Biochemist: The target is a DUF5071 domain-containing protein from Acinetobacter, or possibly one domain of it: MNIEIKQQLNEHVLDIYHLIEIADLLRKNPLEFKSLIDPNGGKQWENIAMMLPYLPLEMIEENIDHLLEGFMDLNWLGSRVLYAYLPQLDIRILKPALNRVIHHAIALGDGEWVFFINSFLENESLGLANSYREEIELSQNYLVTKGIYE

The starting design is an 81-residue minibinder: SSKGLTPKEKRAARKYIKYLKRLVKVNKIELKKAIDKVKSMEENGEGSPEEIEAHKAKVEQKKKHLAINKAELKEAEEELA

This is the structural model for those sequences.
């Protein structure tokens, strides 16, 4: 069961009806979800991102660090799913998690990942900037150092 | 095209172009780093053949991302013009 789901998620980007079916199964088996989002696994992170709206928020919040780290492998077409979803999370959980992820991305020297996180936080339509000023400053200072920002 | 855009729509388009320009710049920097990593591994005899192949695949992925984002930037600039 869990092995078949892992194989399906890793082989190709799945259609939305298939992802909803998997999400329904994971609702019943929260520990299986945790095993699917191990950041050291070869996971199809576009599938995980597309599935998030169909999972309970509590399940996402409990696994937020692994999810944010897994998203470093997303192409940024998938980041638009995150824009619609992440602002729904409890700020007391999301803000510390983003701080940890930004520090990790900087430590890895992953400028693309830092750029995407900064762009998400500064997106005016999401209204996050005032609540995340520290995280914006941290990511922007790094991007200036790398010559991406002025 | 851009003749039918409101002032608000033009501002949004300019912000998107600025974002894409920054993204292309990031892609170029990260591609050079990925290429340099493979070169270093080959010159220093570092990594297994499988590890070197994985880094080469990462180079190809970053080339693809750069090409996609450059095309998107060109398209966005043409729509605003």
């Amino acid at each position: 069961m869990n092995i078949e789901i892992k194989q399906q998620l890793n082989e190709h980007v799945l259609d939305i009806y298939h992802l909803i079916e998997i999400a329904d199964l994971l609702r019943k088996n929260p520990l299986e979800f945790k095993s699917l989002i191990d950041p050291n696994g070869g996971k199809q992170w576009e599938n995980i991102a597309m599935m998030l709206p169909y999972l309970p928020l509590e399940m996402i919040e409990e696994n937020i660090d692994h999810l944010l780290e897994g998203f470093m492998d997303l192409n940024w077409l998938g980041s638009r799913v995150l824009y619609a979803y992440l602002p729904q999370l409890d700020i007391r959980i999301l803000k510390p998690a983003l701080n940890r992820v930004i520090h990790h991305a900087i430590a890895l020297g992953d400028g693309e990942w830092v750029f995407f996180i900064n762009s998400f936080l500064e997106n005016e339509s999401l209204g996050l900037a005032n609540s995340y000023r520290e995280e914006i400053e941290l990511s922007q200072n790094y991007l200036v150092t790398k010559g991406i920002y002025e | 095209s851009s003749k039918g855009l409101t002032p608000k729509e033009k501002r949004a388009a300019r912000k998107y172009i600025k974002y894409l320009k920054r993204l292309v710049k990031v892609n170029k920097i990260e591609l050079k780093k990925a290429i340099d990593k493979v070169k270093s591994m080959e010159e220093n005899g570092e990594g297994s053949p499988e590890e070197i192949e994985a880094h080469k695949a990462k180079v190809e992925q970053k080339k693809k991302h750069l090409a996609i984002n450059k095309a998107e930037l060109k398209e966005a600039e043409e729509e605003l013009a």

How does it sit?

Structural biologist: All the structures and binding outcomes here are computed, not measured. The binder's first helix lays Tyr19, Arg22, Leu23 and Val26 over a patch centred on the target's Phe115. Polar contacts surround them, including binder Tyr16 to target Arg80 and binder Lys25 to the backbone of target Gly147. From the second helix, Lys62 pairs with target Glu112 and His65 rests against target Asn75.

Biochemist: The first mutant combines V26E and I29W. Binder Val26 sits against target Glu112, Phe115 and Ile148, while Ile29 only grazes Lys146 and Ile148. Is it a weaker or stronger partner for the target?

Structural biologist: Weaker, the prediction says, and it has no reliable placement. A carboxylate between greasy side chains and Glu112 is probably unwelcome, though the bulky tryptophan could also contribute.

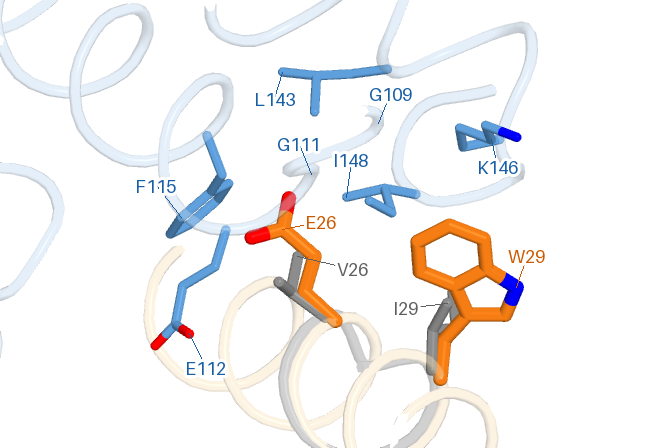
V26E and I29W laid onto the parent's pose near target Glu112, Phe115 and Ile148, with old side chains gray, new ones orange and target residues blue. Each close-up shows one of several predicted models, with close polar atoms joined by dashes; a bond that most other predictions lack is treated as absent in the text.

Biochemist: Take K15R with V26A. Binder Lys15 forms a salt bridge with target Glu124, and Val26 lies beside Phe115. Should I expect a boost in binding?

Structural biologist: No, expect a steep decline, with no trustworthy pose. Arginine keeps the charge while alanine gives up nonpolar surface, so I suspect V26A, but the mutations aren't separated.

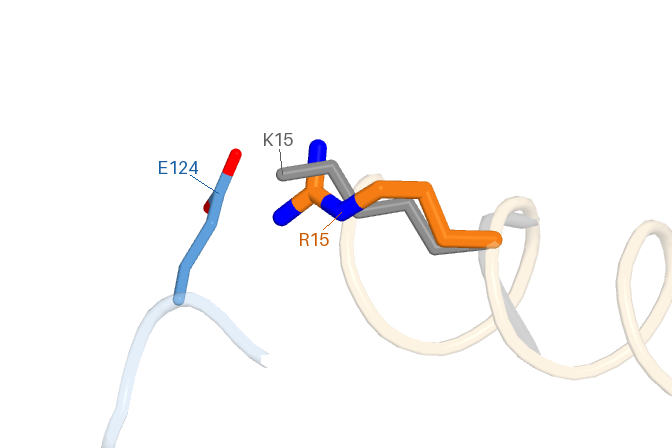
K15R laid onto the parent's pose beside target Glu124.

Biochemist: Binder Lys33 hydrogen-bonds to the backbone of target Gly109. Does K33S do anything to binding at all?

Structural biologist: Yes, it weakens predicted binding, and the pose becomes uncertain. Serine may be too short to reach that loop, a loss that could matter in this particular parent.

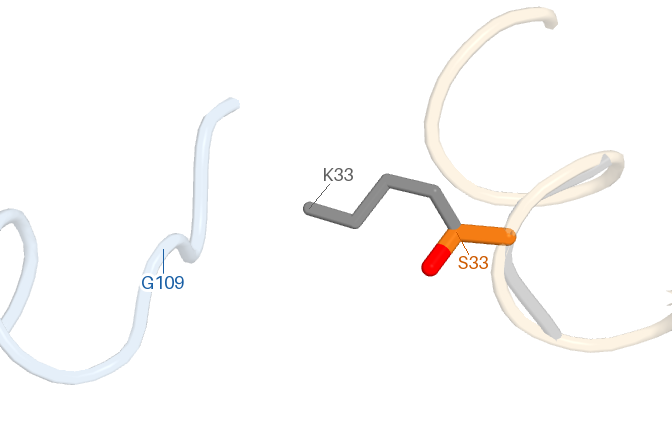
K33S laid onto the parent's pose near target Gly109.

Biochemist: What about L23Q with E30R? Binder Leu23 nestles against target Phe115 and Phe116, and Glu30 hydrogen-bonds to the Gly111 backbone, near the like-charged Asp110. Weaker or stronger?

Structural biologist: Weaker in the model, which finds no convincing arrangement. Arginine ought to suit the acidic surroundings, so a polar amide against the phenyl rings is the likelier problem, though either mutation could be responsible.

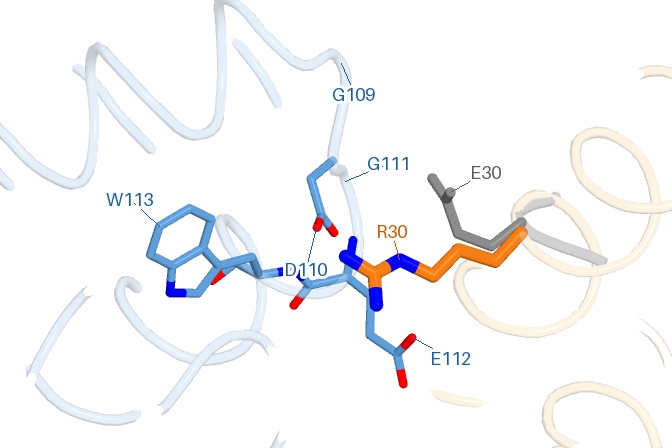
E30R laid onto the parent's pose near target Asp110, Gly111 and Glu112.

Biochemist: Then L23D alone, replacing the same leucine against Phe115 and Phe116. Should I expect a boost?

Structural biologist: No, expect a large drop, again without a dependable pose. Aspartate would shed water to sit on aromatic rings that offer its charge no partner, which is probably costly.

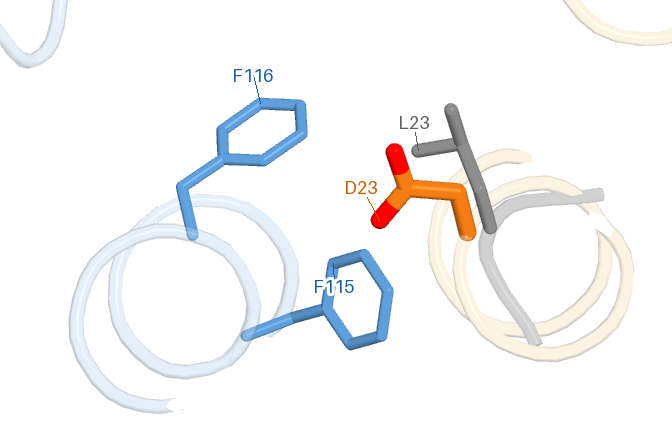
L23D laid onto the parent's pose against target Phe115 and Phe116.

Biochemist: Binder Asn27 hydrogen-bonds to target Glu112. Does N27R do anything to binding?

Structural biologist: Yes, it greatly strengthens predicted binding, and this mutant becomes the parent. Arg27 forms salt bridges with target Asp73 and Glu112 and leans on Phe116. Its length and positive charge seem well matched to acids bordering an aromatic patch. Elsewhere, binder Val26 gains contact with Gly111, His65 leaves Asn75, and Glu30 now lies close to Glu112, another negative charge.

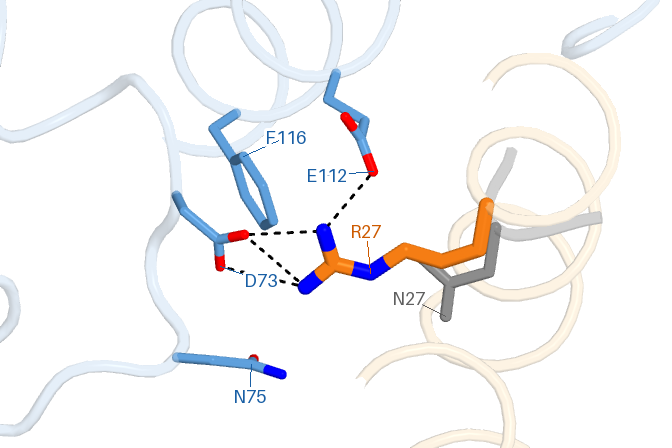
N27R with target Asp73, Asn75, Glu112 and Phe116.

Biochemist: Binder Ala71, on the second helix, has no lasting contact with the target. Is A71E a weaker or stronger partner?

Structural biologist: Apparently neither, going by the prediction. The glutamate doesn't engage the target either, which probably explains it. The parent stays.

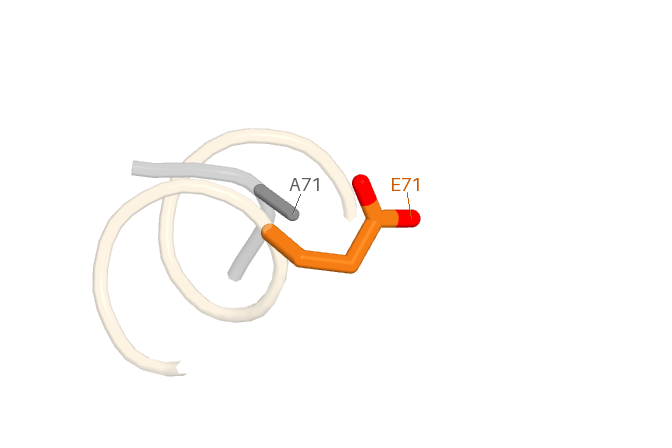
A71E, with no target residue close enough to draw.

Biochemist: Binder Arg22 lies against target Phe115 and Tyr149. Should I expect R22E to boost binding?

Structural biologist: No, expect a sharp decline, with no reliable pose. Losing arginine's contact with those rings, or bringing an acid toward an acidic surface, may be more than this parent tolerates, but that is tentative.

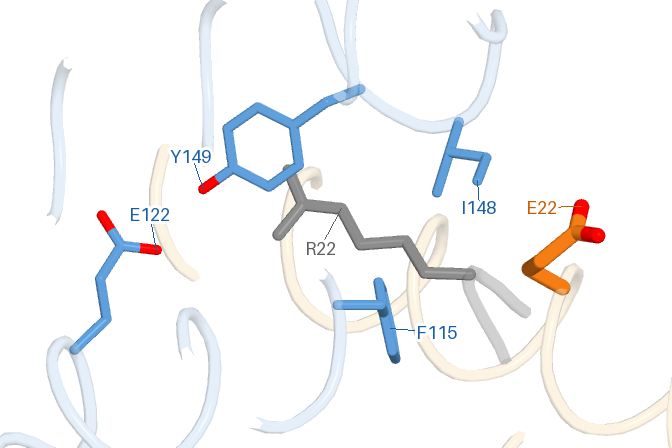
R22E near target Phe115, Glu122, Ile148 and Tyr149.

Biochemist: Now E30M with Q61R. Binder Glu30 bonds to the target's Gly111 backbone and presses against Glu112, while Gln61 makes no steady contact. Does the pair do anything?

Structural biologist: Yes, it strengthens modelled binding, and both mutations are carried forward. Met30 gives up the hydrogen bond but still rests on Glu112, without the charge repulsion. Arg61 finds no steady partner, and binder His65 gains a hydrogen bond to target Asp73. Removing the repulsion is a plausible cause, but Arg61 might attract the acidic target from a distance, so neither gets sole credit.

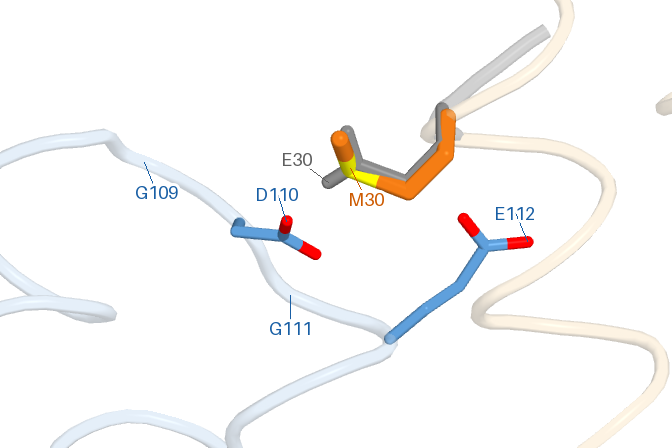
E30M beside target Gly109, Asp110, Gly111 and Glu112.

Biochemist: Consider Y19H with R22F. Binder Tyr19 covers target Phe115 and Ser119, and Arg22 meets Phe115 and Tyr149. Weaker or stronger?

Structural biologist: Much weaker, by the computation. His19 keeps Phe115 but loses Ser119, while Phe22 touches the same rings as arginine did. The smaller, more polar histidine may cover the patch less well, though I can't separate that from the change at 22.

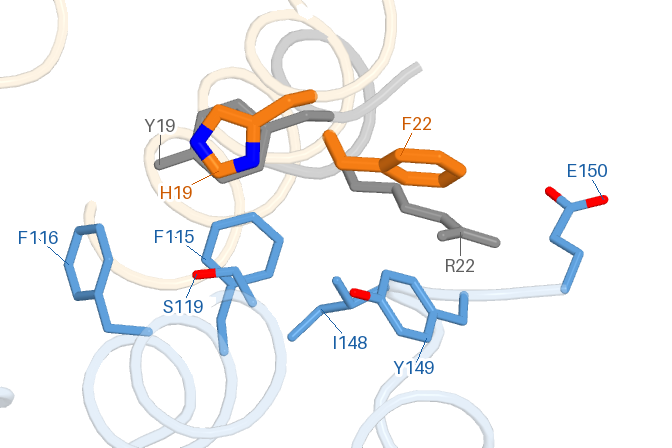
Y19H and R22F near target Phe115, Phe116, Ser119 and Tyr149.

Biochemist: Back to binder Leu23, on target Phe115 and Phe116. Should I expect L23W to boost binding?

Structural biologist: No, expect a large decline. Trp23 keeps both phenylalanines and reaches target Leu74, but binder Lys25 loses a contact with Ile148. The big ring may nudge the helix out of place. Taken with the polar replacements, this suggests the site needs leucine's size as well as its greasiness.

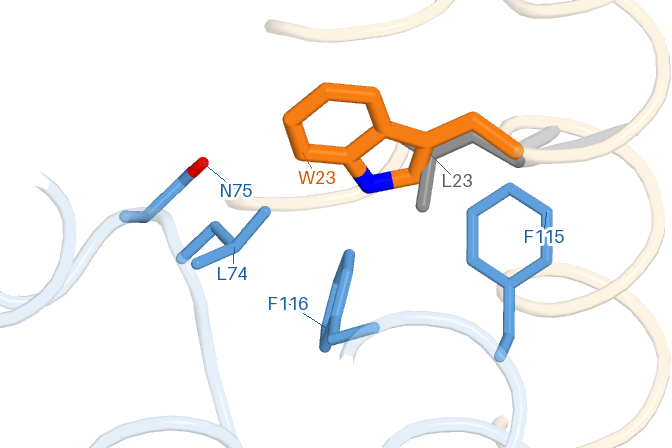
L23W among target Leu74, Asn75, Phe115 and Phe116.

Biochemist: K15Q takes the charge from the binder lysine that pairs with target Glu124. Does it do anything at all?

Structural biologist: Not really, it's predicted to be neutral, so the parent keeps its lysine. Gln15 hydrogen-bonds to Glu124, and binder Arg11 picks up a salt bridge with the same acid, which probably compensates.

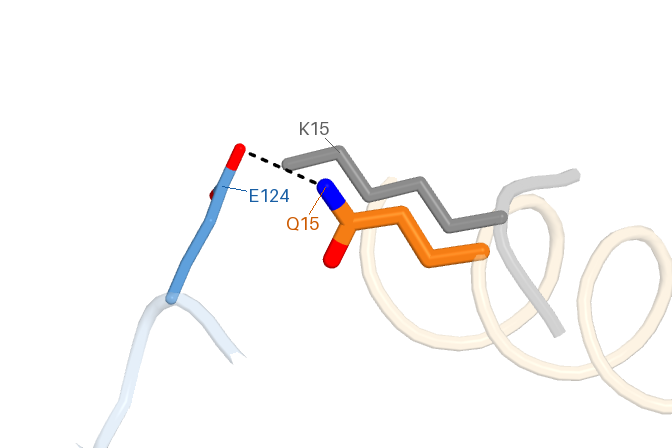
K15Q beside target Glu124.

Biochemist: Binder His65 currently hydrogen-bonds to target Asp73. Is H65S a weaker or stronger partner?

Structural biologist: Stronger, it appears from the model, and it becomes the parent. Ser65 keeps the bond to Asp73, and binder Met30 gains contact with Asp110. A small hydroxyl may do the same job while letting the binder settle more comfortably, though the contacts change too little to be sure.

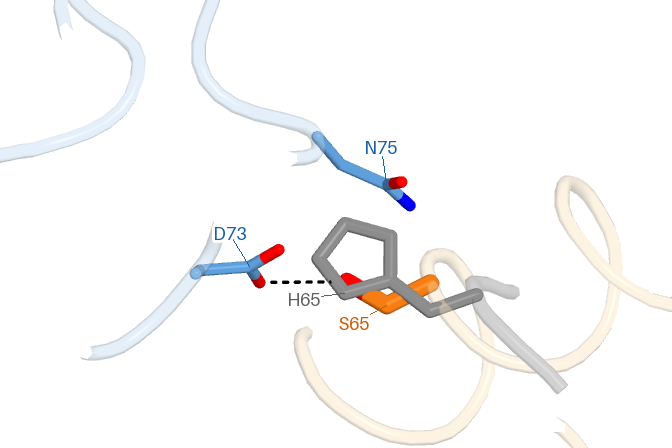
H65S near target Asp73 and Asn75.

Biochemist: R22D replaces the binder arginine on target Phe115 and Tyr149. Should I expect a boost?

Structural biologist: No, expect no change, and Arg22 stays. Asp22 touches the same rings. An acid is therefore not always harmful here, and the contacts don't explain the contrast with R22E. This parent may be more forgiving, or the shorter side chain may place its charge differently.

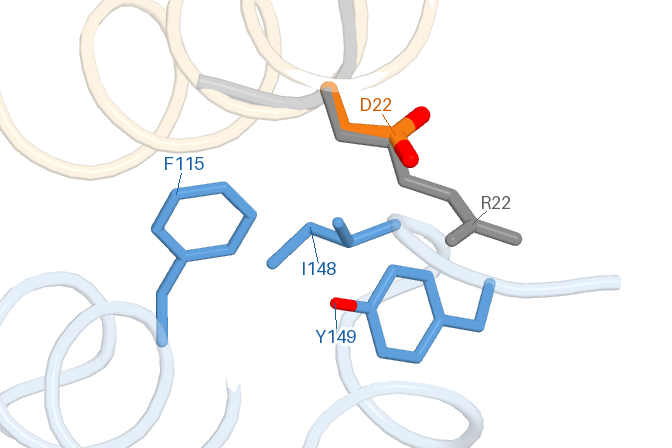
R22D near target Phe115, Ile148 and Tyr149.

Biochemist: Ala81, at the binder's C-terminus, has no steady hold on the target. Does A81D do anything?

Structural biologist: Not really, it computes as neutral and isn't kept. The aspartate also stays clear of the target, so it presumably has little to influence.

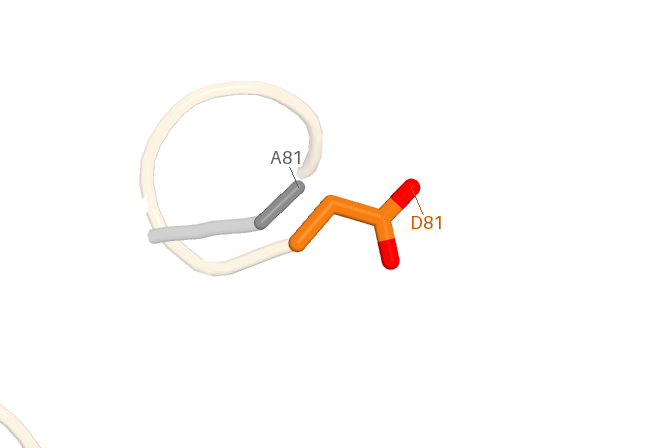
A81D, with no target residue within drawing range.

Biochemist: And K33T, replacing the binder lysine that bonds to the backbone of target Gly109? Weaker or stronger?

Structural biologist: Apparently neither, in the prediction, so Lys33 remains. Thr33 makes no lasting contact, and binder Met30 loses its touch on Asp110. Since serine hurt the starting design, the Gly109 bond may matter less once the rest of the interface is firmer, though threonine and serine could simply behave differently.

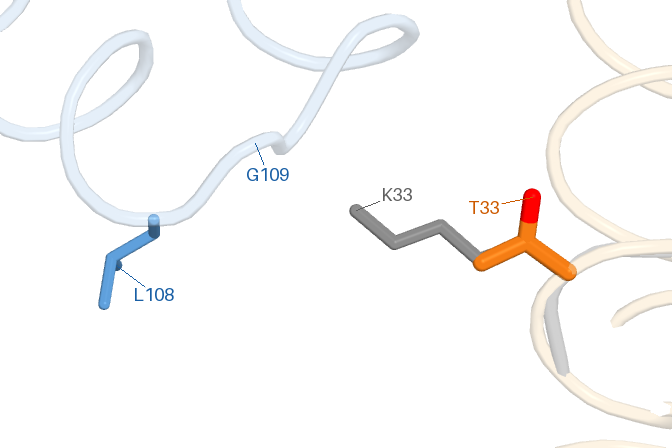
K33T near target Leu108 and Gly109.

Biochemist: Which design comes out best overall?

Structural biologist: The one carrying N27R, E30M, Q61R and H65S: SSKGLTPKEKRAARKYIKYLKRLVKVRKIMLKKAIDKVKSMEENGEGSPEEIEAHKAKVERKKKSLAINKAELKEAEEELA

It is predicted to bind far better than the starting design, and its interface is modelled with confidence.

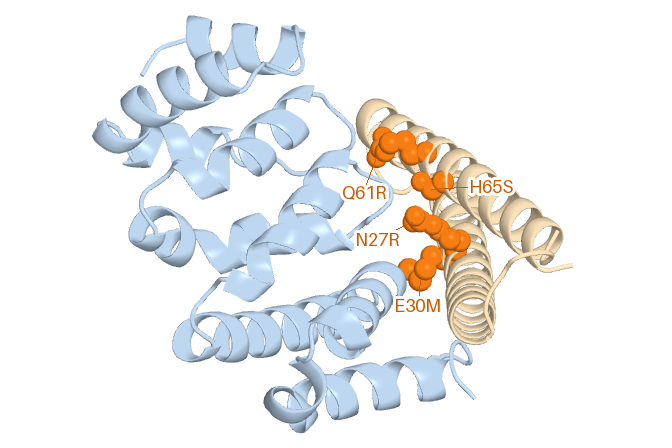
The whole final complex, with the target pale blue, the binder pale orange and the side chains that differ from the start as orange spheres.

Biochemist: So what does this target want from a binder?

Structural biologist: The predictions favor a snug, largely nonpolar cover for target Phe115, Phe116 and Ile148. Binder Leu23 has the clearest support, with Tyr19 and Val26 worth keeping, although those were only changed alongside other residues. Arg22 is a sensible neighbor for target Tyr149, but its importance may depend on the parent.

At the acidic border, they favor a long, positive side chain at binder position 27, bridging target Asp73 and Glu112, with Lys62 also pairing with Glu112. A small hydrogen-bond donor suits position 65, and uncharged Met30 is favored together with Arg61. Positions 15 and 33 each tolerate a neutral polar replacement in the improved designs, and 71 and 81 seem to matter little.

They disfavor charge or extra bulk at position 23. More tentatively, avoid shrinking or charging position 26, placing glutamate at 22, or leaving an acid at 30 beside the target's Asp110 and Glu112.